The target is an HPt (histidine-containing phosphotransfer) domain-containing protein from Pseudomonadota.

Target sequence: MSDPVLNLDKLNAWRQMDPEGGAGFIKKLITIYLSSAPAFQIRIEHAIQAADSDALVRAAHTFKSSASNIGAELLADICRQLEEYGDKNQLSEATELLVEMQNESQRVITALKELLEEC

Starting antibody Fv, numbered sequentially along each chain: VH: QVQLVQSGAEVKKPGASVKVSCKASGYTFTYDPMHWVRQAPGQGLEWMGRIHPRLGYTKYAPRLQDRVTMTRDTSTSTVYMELSSLRSEDTAVYYCARLNVLPPFTDKYEDYWGQGTTVTVSS VL: DVVMTQSPLSLPVTLGQPASISCKSSQSLLLIRGNADLNWFQQRPGQSPRRLIYKVSNRDSGVPDRFSGSGSGTDFTLKISRVEAEDVGVYYCMQDNRSPITFGQGTRLEIK

Computed backbone of the complex, before any changes:
């Protein structure tokens, strides 16, 4: 049994903030996430490959914030751990999480694209 | 609520092996490692190693790395610690612990520990 | 390995009075960014350990604010501003800056 990909309660709260009462605001948020998330993921990958702990901390922090905003709480938690491993200069431990970060990021992208099609 | 429930007490002879289980239950958004910590009678805490419960990657304390193996079963949310070639100084309470749990809608961390498993090594 | 040395090892305290426990590391515990990963645990009699403080000075959820942590480099301190009966137990510092994780030897806090 998999953990949920998206916190729907958080997404529904964003939907309720839409002054038009429709899906326009959440559709905008999803579109922004989808346009930027691949770059954030690549920055994490490059930082680990280059053994650059400071770059890893910065990239993981940004991706964590972006994932949290869209309700991708498991991805945000993986990014939090990457941020901590970067802060400790523990790049071998960060490498262990890299595949899981990539997999969860793809799950988030897929789930968000499905939500866009329902709008 | 995360809960960690460990297997029951064990009595072993020197040279044997012991395998302690730790079953996690409750909802969690974290991939934080599961740690194993032991405590000999009247003594302090000793870190044995950790395993990523979903990923399976391990890191062991160097003093124990030749004798300890940690595994997991994702279908049952259970991690295992096996210690081989037991000696009398391995008599201890063995704990599993998850330390960096961030519950939903909070920015404060929590830790969760199993109840402990007593392993007694005697002839 | 980083050796963590606590003092005192035994700490009798009068109820309502402050208590202070020292933890010294054999190597500096500097992070690239932010505080050392220096933690404090409490183990009440007959119970599993519980973390009180993470990264030097941050309290875990549900930890009373009479507990505070401080320090840097090699010298760290746990303070209890007013000791209560429920504070009886053994206190351990622990570092997770460098592998392997290591604990101090423990400080037994007792009410005198």
């Amino acid at each position: 049994m998999s953990d949920p990909v998206l916190n729907l309660d958080k997404l529904n709260a964003w939907r309720q903030m839409d002054p038009e009462g429709g899906a326009g605001f959440i559709k905008k948020l999803i579109t922004i996430y989808l346009s930027s998330a691949p770059a954030f993921q690549i920055r994490i990958e490059h930082a680990i490959q280059a053994a650059d702990s400071d770059a890893l901390v910065r990239a993981a922090h940004t991706f964590k914030s972006s994932a949290s905003n869209i309700g991708a709480e498991l991805l945000a938690d993986i990014c939090r751990q990457l941020e901590e491993y970067g802060d400790k200069n523990q790049l071998s431990e960060a490498t262990e999480l890299l595949v899981e970060m990539q997999n969860e990021s793809q799950r988030v992208i897929t789930a968000l694209k499905e939500l866009l099609e329902e709008c | 609520q995360v809960q960690l429930v460990q297997s029951g007490a064990e009595v072993k002879k020197p040279g044997a092996s012991v395998k302690v289980s730790c079953k996690a239950s409750g909802y969690t958004f974290t991939y934080d490692p599961m740690h194993w910590v032991r405590q000999a009678p009247g003594q302090g805490l000793e870190w044995m190693g950790r395993i990523h419960p979903r990923l399976g990657y391990t890191k062991y304390a160097p003093r124990l790395q030749d004798r300890v193996t940690m595994t997991r079963d994702t279908s049952t949310s259970t991690v295992y610690m096996e210690l081989s070639s037991l000696r009398s100084e391995d008599t201890a309470v063995y704990y599993c612990a998850r330390l960096n749990v961030l519950p939903p809608f909070t920015d404060k961390y929590e830790d969760y520990w199993g109840q402990g498993t007593t392993v007694t090594v005697s002839s | 390995d980083v050796v963590m040395t606590q003092s005192p090892l035994s700490l009798p305290v009068t109820l309502g009075q402050p208590a202070s426990i020292s933890c010294k590391s054999s190597q500096s515990l500097l992070l690239i960014r932010g505080n050392a990963d220096l933690n404090w645990f409490q183990q009440r009699p007959g119970q599993s350990p519980r973390r009180l403080i993470y990264k030097v000075s941050n309290r875990d959820s549900g930890v009373p604010d009479r507990f505070s942590g401080s320090g840097s480099g090699t010298d760290f301190t746990l303070k209890i501003s007013r000791v209560e009966a429920e504070d009886v137990g053994v206190y351990y510092c622990m570092q997770d800056n460098r592998s392997p994780i290591t604990f101090g030897q423990g400080t037994r806090l007792e009410i005198k």

Every structure and binding outcome here is computed, not measured.

In the first round's variant, VH p.Arg50Asp, predicted recognition of the target is poorer than in the starting design. VH Arg50, in CDR-H2, forms a salt bridge with target Glu96. Aspartate reverses that charge, so repulsion is a likely cause, although the variant cannot be placed reliably on the target. The starting design remains the incumbent, the best design so far.

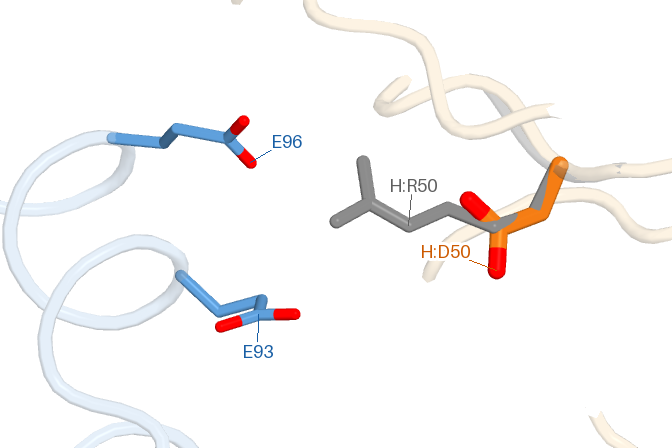
VH p.Arg50Asp overlaid on the earlier pose, with the old side chain gray, the new one orange, and target Glu93 and Glu96 blue. Only one of the repeated predictions is pictured each time, with dashes for its possible hydrogen bonds; the description keeps to bonds found in a majority of the models.

VH p.Tyr109Arg, in CDR-H3, is expected to leave binding about as it is. The tyrosine lies against target Arg80, whereas the arginine finds no lasting partner. That contact therefore seems dispensable, but giving it up brings no advantage, and the incumbent stays.

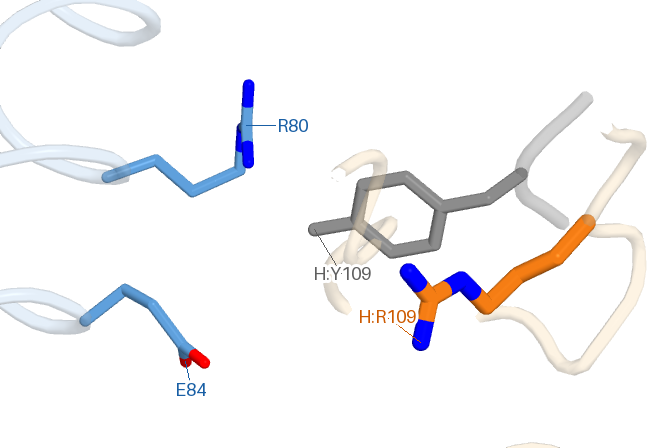
VH p.Tyr109Arg with target Arg80 and Glu84.

Introducing VL p.Asn97Ser into CDR-L3 raises predicted affinity, and this variant becomes the incumbent. The local contacts explain little: asparagine grazes target Gln90, and serine grazes Gln90 and Lys88. Elsewhere, VL Arg33 gains a salt bridge with target Asp87, so the smaller side chain may act indirectly, by letting the neighboring loop settle.

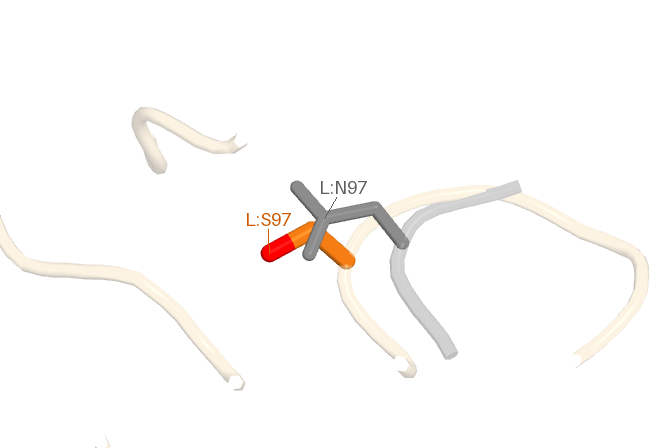
VL p.Asn97Ser, with no target residue near enough to draw.

In the VH p.Tyr57Phe variant, modelled recognition is intact. Either ring at this CDR-H2 position rests against target Glu96, which suggests that the tyrosine's hydroxyl adds little. The incumbent keeps its tyrosine.

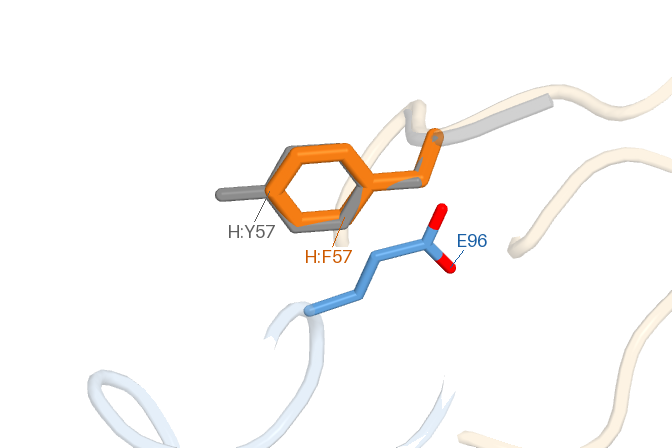
VH p.Tyr57Phe beside target Glu96.

VH p.His52Arg, also in CDR-H2, is expected to improve binding and is carried forward. Histidine only brushes target Gln81, Tyr85, Glu96 and Leu97. Arginine hydrogen-bonds to Gln81 and Tyr85, packs against Tyr85 and Leu97, and forms salt bridges with Glu93 and Glu96. Nearby contacts shift too, with VH Arg50 gaining a salt bridge to target Glu93 and VH Tyr31 moving its hydrogen bond from target Glu100 to Glu104. The benefit probably comes from reach: a longer side chain with a polar tip can engage a surface that histidine scarcely meets.

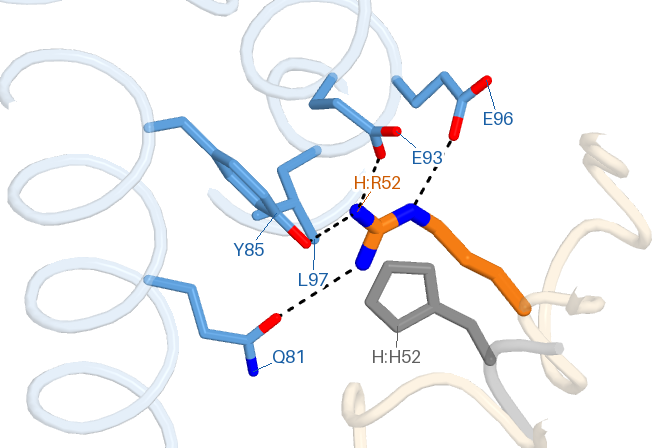
VH p.His52Arg among target Gln81, Tyr85, Glu93, Glu96 and Leu97.

Putting VH p.Tyr31Phe into CDR-H1 keeps predicted affinity about level, and the mutation is not retained. The hydrogen bond to target Glu104 goes with the hydroxyl, but the ring still sits against target Ile78 and Glu100 and now meets Leu74. On this partly hydrophobic patch, the ring appears to matter more than its polar tip.

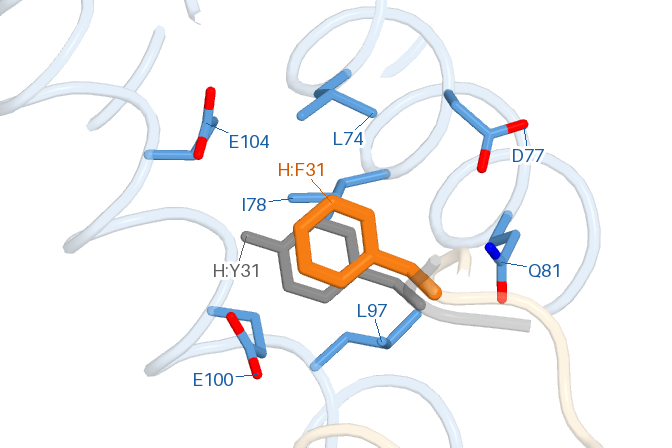
VH p.Tyr31Phe with target Leu74, Ile78, Glu100, Glu104 and their neighbors.

In the VL p.Leu31Trp variant, predicted recognition is far poorer, so the incumbent stands. The CDR-L1 leucine packs against target Asp87 and Lys88, while tryptophan lies against Lys88 and Asn89. Next door, VL Ile32 loses its packing and backbone hydrogen bonds with target Asp87, and a new backbone hydrogen bond from VL Ser97 to target Gln90 evidently does not compensate. The bulky indole probably pushes the loop out of position. Backbone hydrogen bonds need precise geometry, so one side chain can cost its neighbor a great deal.

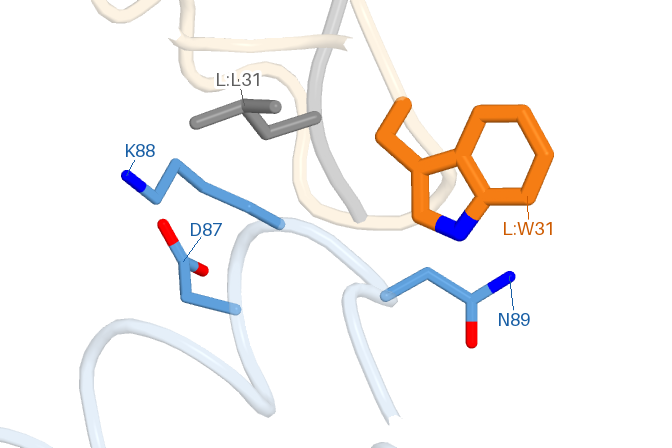
VL p.Leu31Trp with target Asp87, Lys88 and Asn89, the old binder overlaid on the new pose.

VH p.Arg54Lys/VL p.Arg33Phe/VL p.Asp37Asn is expected to weaken binding greatly and is set aside. In the incumbent, VH Arg54 of CDR-H2 pairs with target Asp3 and touches Glu100. In CDR-L1, VL Arg33 pairs with target Glu83 and contacts Val57 and Asp87, while VL Asp37 pairs with target Lys88. The variant has no trustworthy pose from which to read new contacts. Lysine preserves a charge, but both VL mutations remove one, making lost salt bridges a plausible cause. No single mutation can be assigned the blame.

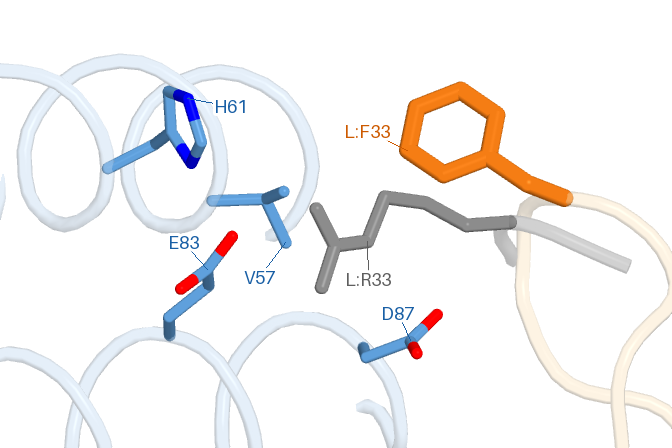
VL p.Arg33Phe overlaid on the earlier pose, with target Val57, His61, Glu83 and Asp87.

Introducing VH p.Arg50Asn/VH p.Leu55Lys/VL p.Ile32His sharply lowers predicted affinity, leaving the incumbent in place. VH Asn50 loses the arginine's salt bridges to target Glu93 and Glu96, and VH Arg52 also lets go of Glu93. In the same loop, VH Lys55 keeps the leucine's contact with target Glu100 but not Val99. VL His32 preserves the backbone pairing with target Asp87 and adds a hydrogen bond to Asp54. Together with the first round, this casts suspicion on losing VH Arg50, although the three effects are not separated.

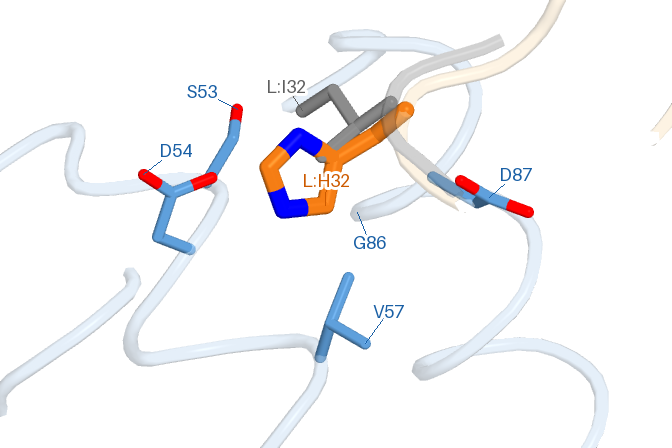
VL p.Ile32His with target Ser53, Asp54, Val57, Gly86 and Asp87.

With VL p.Ser99Gly, computed recognition is essentially unchanged. Serine and glycine both merely skim target Gln90, so this CDR-L3 side chain seems to have little to lose. VH Phe29 and Tyr31 pick up contact with target Leu74 without evident benefit, and the serine stays.

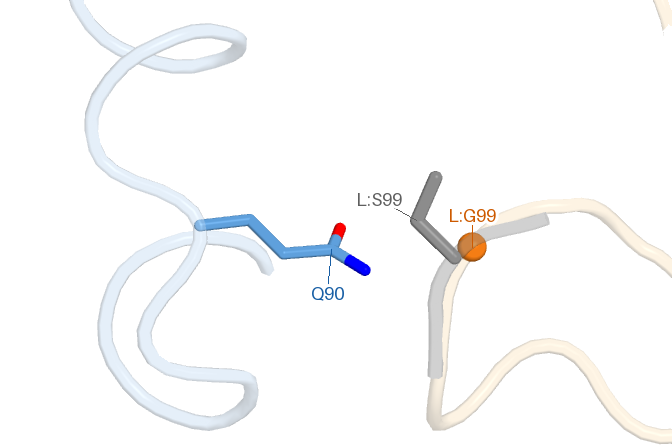
VL p.Ser99Gly near target Gln90.

VH p.Phe29Ser, in CDR-H1, is expected to make little difference to binding and is not kept. In the incumbent, the phenylalanine only brushes target Met1 and Asp3, and serine is similarly loose against Asp3 and Leu74. Removing a large ring presumably costs little when it is so lightly engaged. VH Arg52 also loses its packing with target Tyr85 and its bridge to Glu93, with no clear penalty.

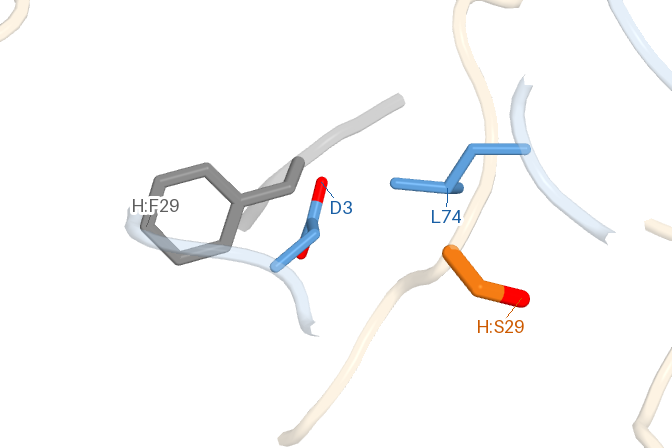
VH p.Phe29Ser with target Asp3 and Leu74, the old binder overlaid on the new pose.

Introducing VH p.Phe29Tyr at the same position maintains predicted affinity. Tyrosine turns the glancing contact into real packing against target Asp3 and Leu74, and VH Tyr31 also reaches Leu74. More contact need not mean a better design: this position appears tolerant of both small and large side chains, and the incumbent is unchanged.

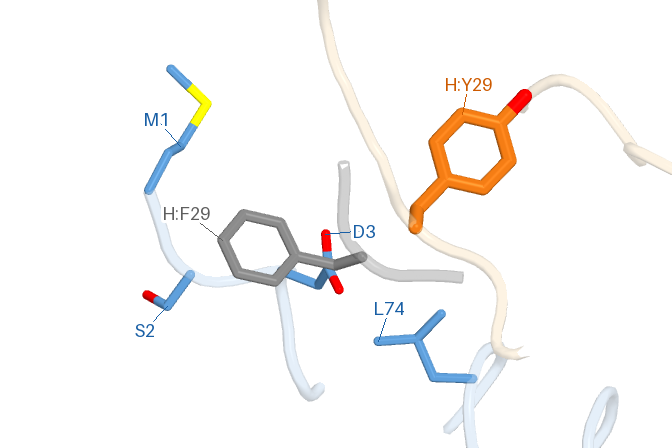
VH p.Phe29Tyr with target Met1, Ser2, Asp3 and Leu74.

In the VH p.Phe29Thr/VH p.Tyr109Glu/VL p.Leu31Ser variant, modelled recognition is about the same, and none of the mutations is carried forward. VH Thr29 remains at the fringe. VH Glu109 replaces the tyrosine's hydrogen bond and packing at target Arg80 with a salt bridge, but comes close to the like charge of target Glu84. VL Ser31 hydrogen-bonds to target Asp87 while giving up Lys88, and VL Arg33 switches its salt bridge from target Glu83 to Asp54. Gains and losses may cancel, or each may simply be small.

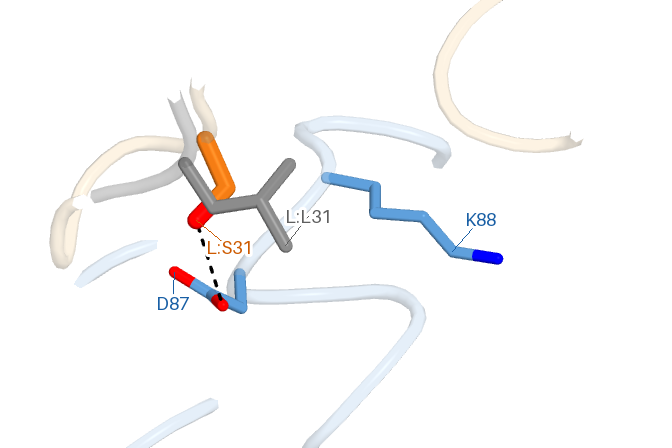
VL p.Leu31Ser beside target Asp87 and Lys88.

VL p.Ile32Tyr is expected to leave binding where it is, so isoleucine stays. Tyrosine retains the packing and backbone hydrogen bonds with target Asp87, and adds packing and a hydrogen bond at target Asp54. The extra bond may bring little because polar groups must give up bonds to water to form it.

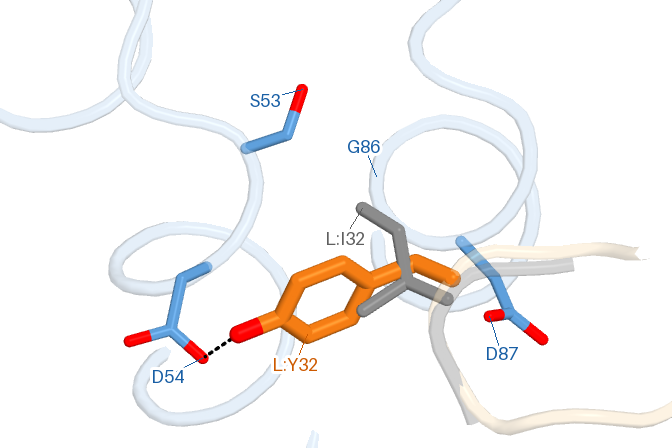
VL p.Ile32Tyr with target Ser53, Asp54, Gly86 and Asp87.

Placing VL p.Leu31Lys in the binder keeps its predicted affinity, and the incumbent holds. Lysine packs against target Asp87 and Lys88 as leucine does, and adds salt bridges to Glu84 and Asp87. Meanwhile, VH Arg52 loses its hydrogen bond to target Gln81, and VH Arg54 trades target Asp3 for Glu100. Unlike tryptophan, the flexible lysine leaves the neighboring backbone bonds in place, which may be why it is tolerated.

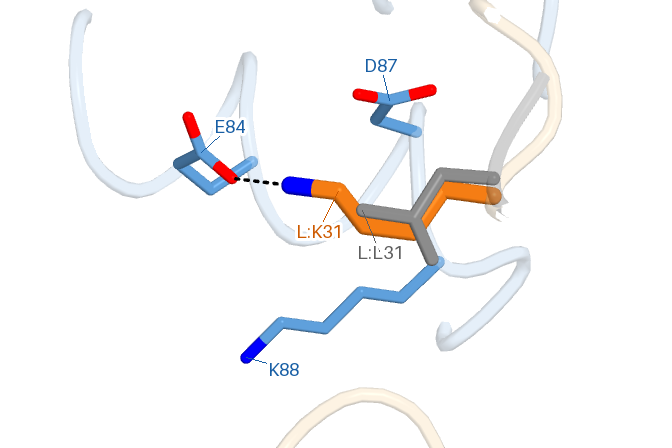
VL p.Leu31Lys with target Glu84, Asp87 and Lys88.

In the VH p.Arg52Tyr/VH p.Leu55Ser/VH p.Phe105Gly variant, predicted recognition is better, and it becomes the incumbent. VH Tyr52 keeps the arginine's hydrogen bonds to target Gln81 and Tyr85 and its packing against Tyr85 and Leu97. The salt bridges disappear, suggesting that this position does not require a charge. VH Ser55 still touches target Glu100 but releases Val99. In CDR-H3, VH Phe105 only grazes target Asp9, and glycine makes no lasting contact.

Elsewhere, VH Phe29 settles against target Pro4, Leu6 and Asn7, while VH Tyr31 loses its bond to target Glu104 and VH Asp32 loses its links to target Arg80 and Gln81. Trimming two side chains may let the loops seat differently, but the contacts do not reveal which mutation supplies the gain.

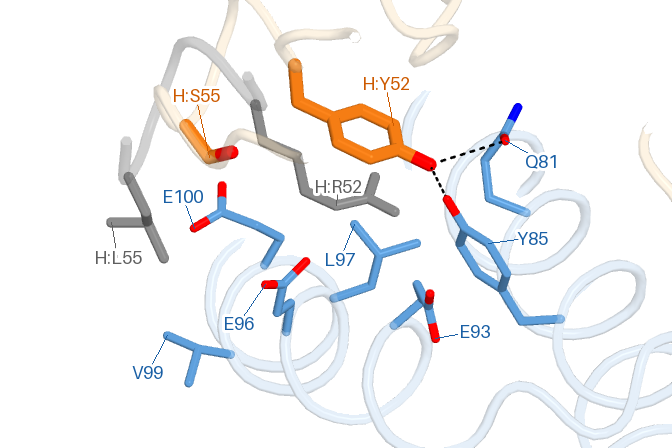
VH p.Arg52Tyr/VH p.Leu55Ser with target Gln81, Tyr85, Glu93, Glu96, Leu97, Val99 and Glu100.

VL p.Ile32Arg is expected to weaken binding and is not adopted. Arginine preserves the isoleucine's packing against target Ser53 and Asp87 and its backbone hydrogen bonds, and even adds a salt bridge to target Asp54. Farther away, VH Arg54 loses contact with target Leu74 while VH Tyr109 gains contact with target Arg80. These changes offer no clear explanation for the decline.

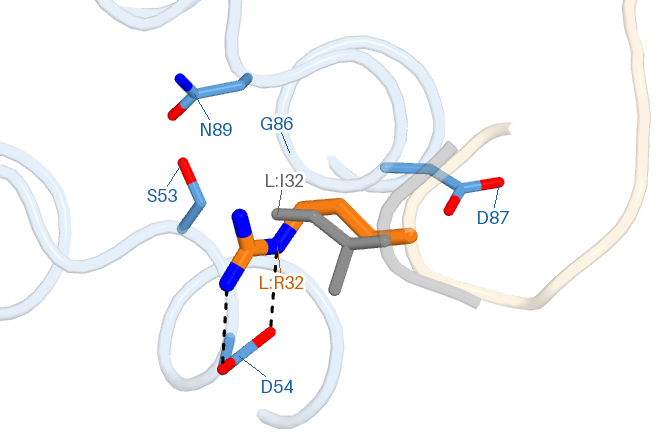
VL p.Ile32Arg with target Ser53, Asp54, Gly86, Asp87 and Asn89.

The best design overall differs from the start by VH p.His52Tyr/VH p.Leu55Ser/VH p.Phe105Gly/VL p.Asn97Ser. It is predicted to bind far better than the starting design, and its interface is modelled with confidence.

Its sequence: VH: QVQLVQSGAEVKKPGASVKVSCKASGYTFTYDPMHWVRQAPGQGLEWMGRIYPRSGYTKYAPRLQDRVTMTRDTSTSTVYMELSSLRSEDTAVYYCARLNVLPPGTDKYEDYWGQGTTVTVSS VL: DVVMTQSPLSLPVTLGQPASISCKSSQSLLLIRGNADLNWFQQRPGQSPRRLIYKVSNRDSGVPDRFSGSGSGTDFTLKISRVEAEDVGVYYCMQDSRSPITFGQGTRLEIK

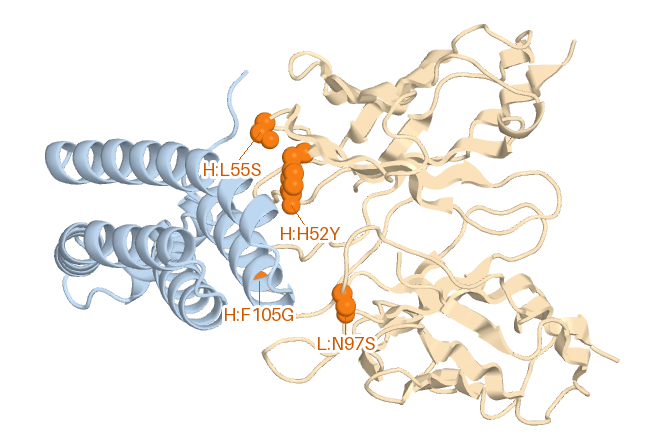
The whole final complex, with the target pale blue, the binder pale orange, and side chains that differ from the start as orange spheres.

Against this largely helical, acidic surface, the predictions favor positive charge at specific VH positions: Arg50 facing target Glu96, Lys59 facing Glu93, and Arg54 facing Asp3. Of these, only Arg50 is tested alone. At VH 52 they favor a long side chain with a hydrogen-bonding tip, tyrosine or arginine, that reaches target Gln81 and Tyr85 while covering Leu97. At VH 31, either tyrosine or phenylalanine suits the patch around target Leu74, Ile78 and Glu100.

On the VL side, they favor a CDR-L1 whose backbone at position 32 pairs with target Asp87, with VL Arg33 alongside. VL Asp37 and Asp96 supply negative charge to target Lys88, and VL Lys55 pairs with target Glu84. Serine is preferred to asparagine at VL 97, whereas the small residues at VH 55 and 105 are supported only in combination with VH Tyr52.

The predictions argue against reversing the charge at VH 50, placing tryptophan at VL 31 and placing arginine at VL 32. Less directly, they caution against removing the charges at VH 50, VL 33 and VL 37. VH 29, VH 109 and VL 99 tolerate the replacements tried, and an added salt bridge or hydrogen bond does not by itself promise better predicted binding.